# Nanobody substitutions against a gammaproteobacterial cyclase/dehydrase

Target, a cyclase/dehydrase from Gammaproteobacteria: MRTISHSTSLRAEPDRVFELLSHVPNFVDLCDHVEHIERLGDDCYRWTIRAAGMRMGFDVEVCSAIAPEHFAWRSIRGIHNRGSYRLTPDGEGHTRVDFELEYKLNPILDAAVRRVAQSLVERVSGQLMDRAQQRLDAQAPRA

Starting nanobody, numbered sequentially along the chain: QVQLQESGGGLVQAGGSLRLSCAASGNTLSDYAVGWYRQAPGKEREFVAAILADGKTLYADSVKGRFTISRDNAKNTVYLQMNSLKPEDTAVYYCASFFGLYWGQGTQVTVSS

All structures and binding outcomes here were computed, not measured.

## Trial 1: F99->I

With F99->I in CDR3, predicted affinity fell. Neither the starting nanobody nor this variant docked convincingly, so contacts could not explain the drop. The starting design remained the template.

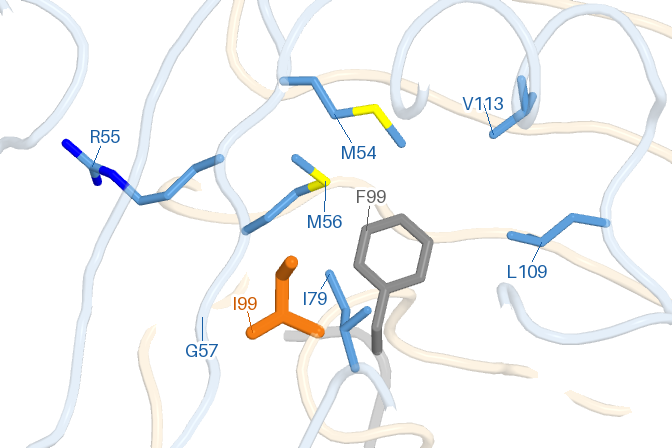
F99->I near target M54, M56, I79 and L109, with the old side chain gray, the new one orange and target residues blue. These views use one predicted model apiece and draw its polar contacts as dashes; a bond that most other predictions lack is treated as absent in the text.

## Trial 2: F98->G

Predicted affinity rose sharply with F98->G, also in CDR3. The nanobody now took a well-defined pose, with G98 grazing target R55, M56, G57 and I79. Removing the ring probably let the loop lie against this strand. The variant became the template.

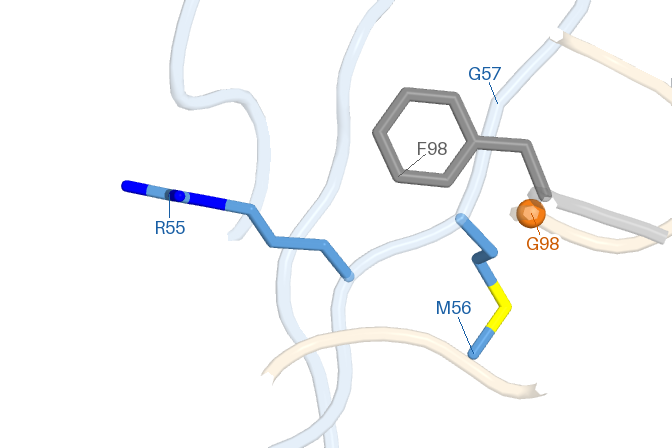
F98->G beside target R55, M56 and G57.

## Trial 3: Y32->R and G100->S

This pair lowered predicted affinity. In CDR1, R32 lay against target R55 as tyrosine had, but brought positive charges together. In CDR3, S100 lost glycine's backbone hydrogen bond to target G78. The pose shifted, trading framework and CDR2 packing on target N106 and L109 for contacts with R50, I108 and R115. Either substitution could have been responsible, and neither was kept.

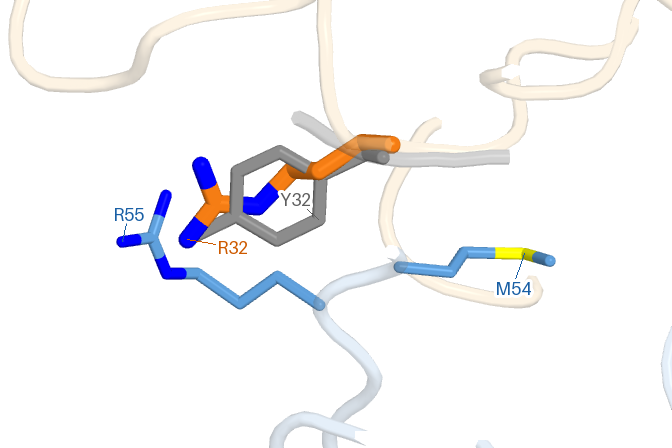
Y32->R with target M54 and R55.

## Trial 4: D31->H and L101->T

Predicted affinity fell steeply with D31->H and L101->T, and docking became unreliable. In the template, D31 formed a salt bridge with target R55, while L101 packed against target R46, G57 and F58 and made a backbone hydrogen bond to R77. Histidine removed the negative charge, and threonine offered less hydrophobic surface. The template stood.

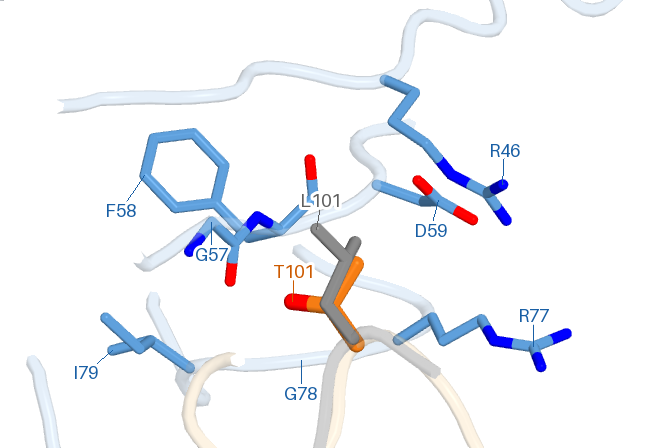
L101->T overlaid on the template pose, near target R46, G57, F58 and R77.

## Trial 5: D31->V and Y59->H

These substitutions left predicted affinity essentially unchanged, and were not adopted. V31 gave up the salt bridge but kept the packing and backbone hydrogen bond with target R55. In CDR2, H59 only brushed target I108, as tyrosine had. The salt bridge therefore looked dispensable, pointing toward L101->T as the costlier change in trial 4.

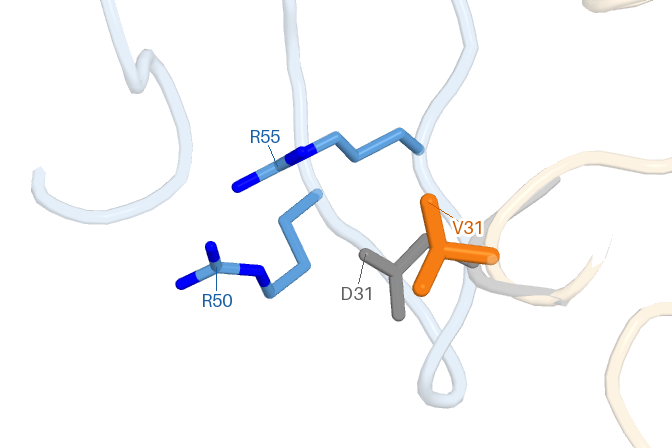
D31->V with target R50 and R55.

## Trial 6: Y32->W and G100->F

A large fall in predicted affinity followed Y32->W and G100->F. W32 reached target M56 as well as R55. F100 leaned on target G78 without the backbone hydrogen bond, and binder L58 left target L109. The extra aromatic surface apparently did not make up for those losses, and the pair was discarded.

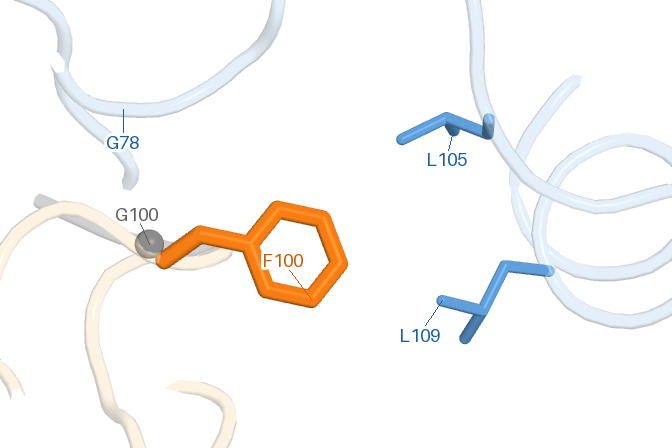
G100->F near target G78, L105 and L109.

## Trial 7: G98->A and L101->S

Together, these CDR3 substitutions sent predicted affinity far down, leaving no credible pose. Alanine added a methyl group where G98 approached the target strand, and serine removed the leucine that covered target R46, G57 and F58. Crowding, lost packing or both could have been the cause. The template was retained.

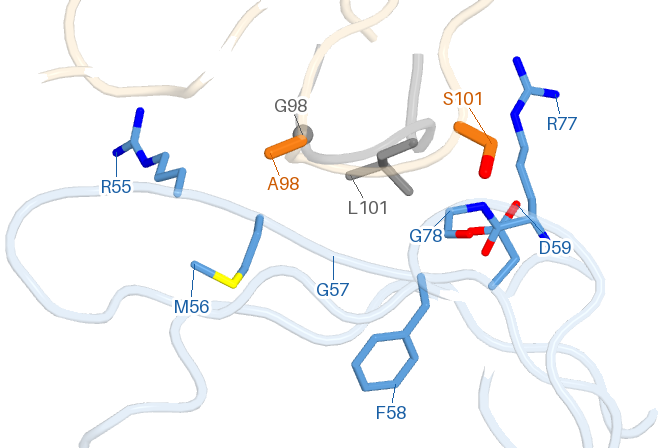
G98->A and L101->S overlaid on the template pose, near target R55 through D59, R77 and G78.

## Trial 8: F99->V and G100->D

Predicted affinity rose with F99->V and G100->D. The smaller V99 still packed on target M56 and I79, though it lost M54, L109 and the backbone hydrogen bond to I79. D100 preserved the backbone bond to target G78 and added a hydrogen bond to N106.

The pose shifted too. Framework F47 moved from target N106 and L109 to P107, and binder L58 left L109. Binder A50 met target I108, and binder D54 formed a salt bridge with target R115. The gain could not be assigned to one substitution, and both entered the template.

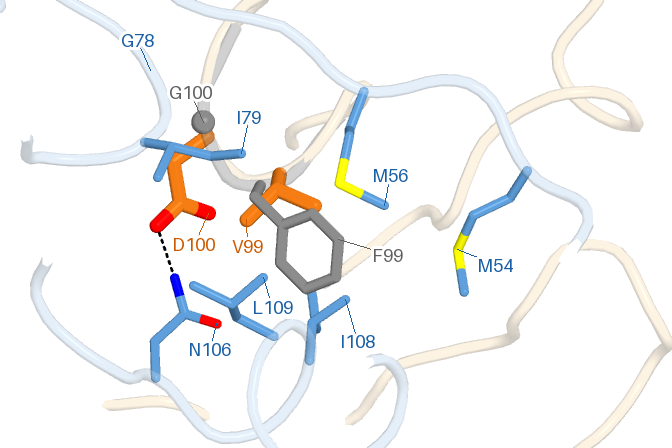
F99->V and G100->D among target M56, G78, I79, N106 and L109.

## Trial 9: D54->E

The CDR2 substitution D54->E reduced predicted affinity. Glutamate kept the charge but lost the salt bridge to target R115 and merely skimmed target A52, while binder A33 gained packing on target M54. The longer side chain presumably fitted the local geometry less well, so D54 stayed.

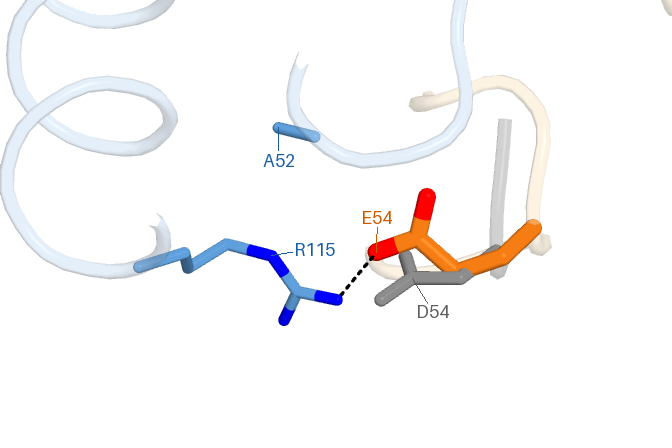
D54->E with target A52 and R115.

## Trial 10: K56->R and L58->V

With K56->R and L58->V in CDR2, predicted affinity rose. K56 had sat close to the like charges of target R114 and R115, whereas R56 hydrogen-bonded to the backbone of target A111. V58 gave up leucine's packing on target I108 and A111, only grazing P107 and A111.

Binder A33, L52 and V99 gained packing on target M54, A112 and L109, respectively. Binder D54 lost its salt bridge, so that interaction was not essential. Reduced repulsion and closer packing plausibly outweighed the losses, and this became the template.

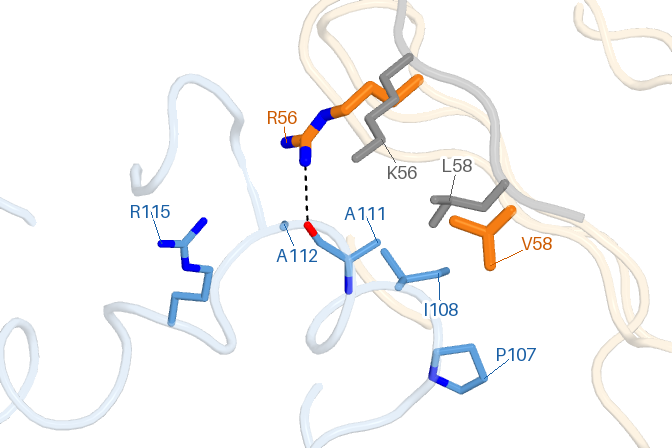
K56->R and L58->V beside target P107, I108, A111, A112 and R115.

## Trial 11: G98->F and D100->E

Predicted affinity plunged with G98->F and D100->E, and no dependable pose remained. In the template, G98 made a backbone hydrogen bond with target G57, a close approach that the restored ring probably obstructed. Glutamate may also have disturbed the bonds to target G78 and N106. Neither was carried forward.

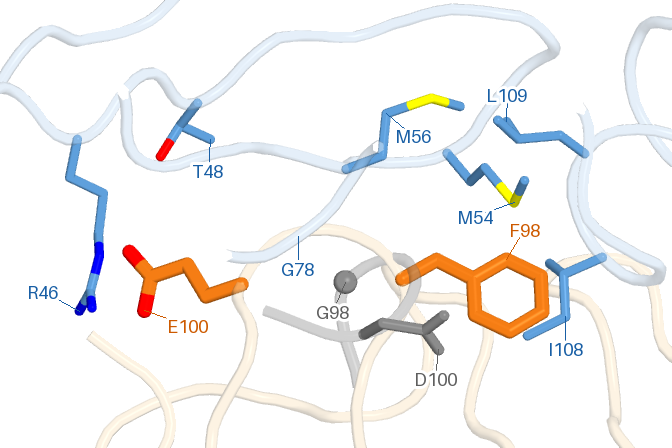
G98->F and D100->E overlaid on the template pose, near target R46, M56, G78 and L109.

## Trial 12: D31->Y and D100->G

This combination brought predicted affinity down and was set aside. Y31 kept the packing and backbone bond with target R55, without the salt bridge. G100 held target G78 but lost N106, while binder V99 and Y102 left target L109 and R46, respectively. Given the tolerance seen in trial 5, losing D100 was the likelier cause.

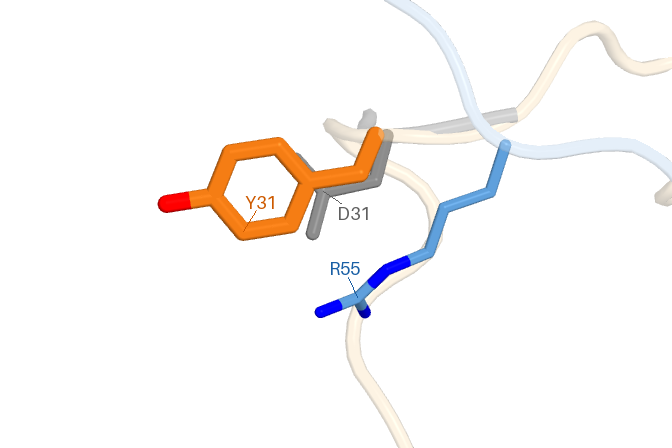
D31->Y beside target R55.

## Trial 13: L101->H and Y102->D

Predicted affinity fell heavily when CDR3 received L101->H and Y102->D. L101 had packed against target R46, G57, F58, R77 and G78, with Y102 also resting on R46. The variant had no convincing pose, suggesting that polar replacements could not supply this packing, even with an acid offered to the arginines. The template was unchanged.

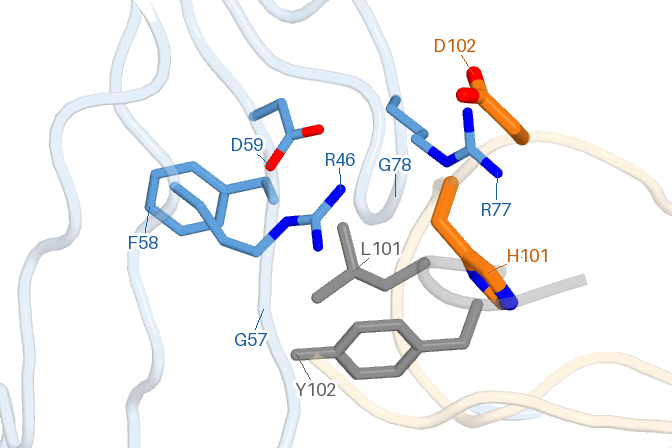
L101->H and Y102->D overlaid on the template pose, near target R46, F58, D59 and R77.

## Trial 14: Y32->F and L101->S

Here predicted affinity fell a long way, and the pose became uncertain. F32 lacked only the hydroxyl of the tyrosine that lay on target R55, whereas S101 removed most of a well-packed side chain. Serine was the stronger suspect, although it was not tested alone. Both were dropped.

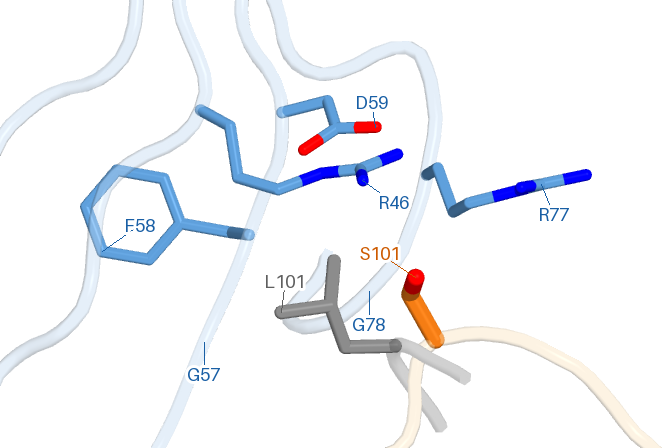
L101->S near target R46, G57, F58 and R77.

## Trial 15: A33->R and Y102->F

A33->R with Y102->F produced a steep fall in predicted affinity and no reliable docking. In CDR1, A33 had fitted against target M54, where a long, charged arginine was probably hard to accommodate. F102 kept the ring that had rested on target R46, making it the milder change chemically. The template stayed.

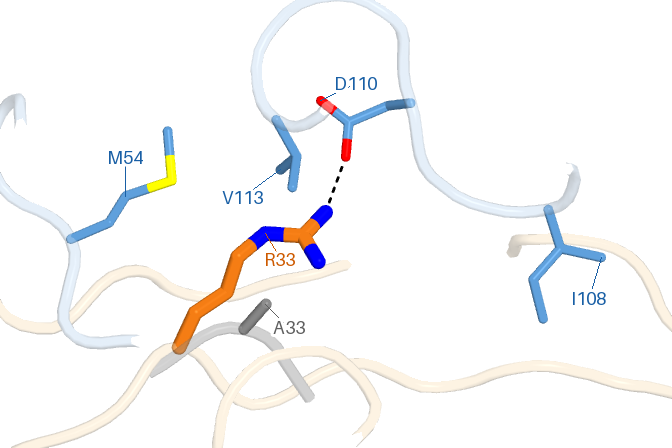
A33->R near target M54, I108, D110 and V113.

## Trial 16: Y32->I and R56->Y

Predicted affinity dropped sharply with Y32->I and R56->Y, and the model found no settled pose. Isoleucine removed the ring lying on target R55, and tyrosine replaced the arginine bonded to the backbone of target A111. Their effects could not be separated, and neither was kept.

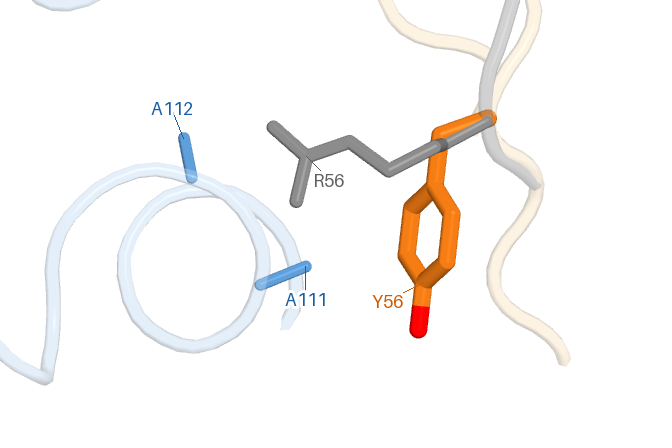
R56->Y overlaid on the template pose, beside target A111 and A112.

## What the target wants from a binder

The best design came from trial 10. It carried K56->R, L58->V, F98->G, F99->V and G100->D, with a confidently modelled interface and predicted affinity far above the start.

Final sequence: QVQLQESGGGLVQAGGSLRLSCAASGNTLSDYAVGWYRQAPGKEREFVAAILADGRTVYADSVKGRFTISRDNAKNTVYLQMNSLKPEDTAVYYCASGVDLYWGQGTQVTVSS

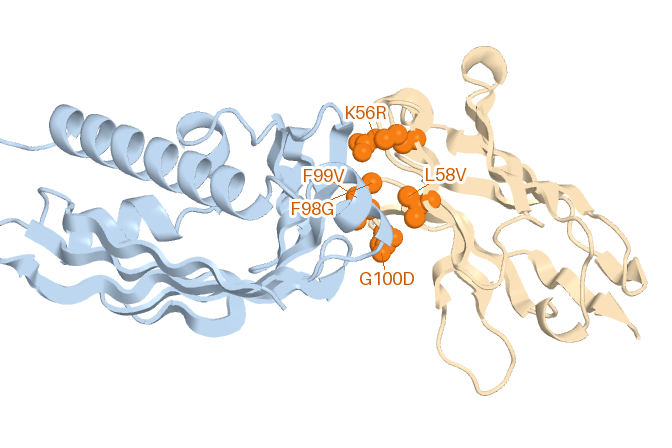
The final complex, with the target pale blue, the binder pale orange and side chains differing from the start as orange spheres.

The predictions favored a CDR3 lying close to the target's strands. Glycine at binder position 98, the only gain traced to a single substitution, allowed a backbone bond to target G57. Beside it, the favored loop had hydrophobic V99 on target M56, I79 and L109, a short acid at 100 bonding to G78 and N106, leucine at 101 across R46, F58 and R77, and Y102 on R46.

Around that core, the models favored tyrosine at binder position 32 against target R55 and a small residue at 33 against M54, while position 31 appeared more tolerant. Binder F47, A50 and L52 packed along the target helix from P107 to A112, with R56 bonding to its backbone.

The predictions argued against side chains at binder position 98, polar replacements at 101, arginine at 32 or 33, and lengthening the acids at 54 or 100. Most of these warnings came from paired substitutions and remained inferences. Overall, close packing and backbone hydrogen bonds appeared to matter more than salt bridges to the target's arginines.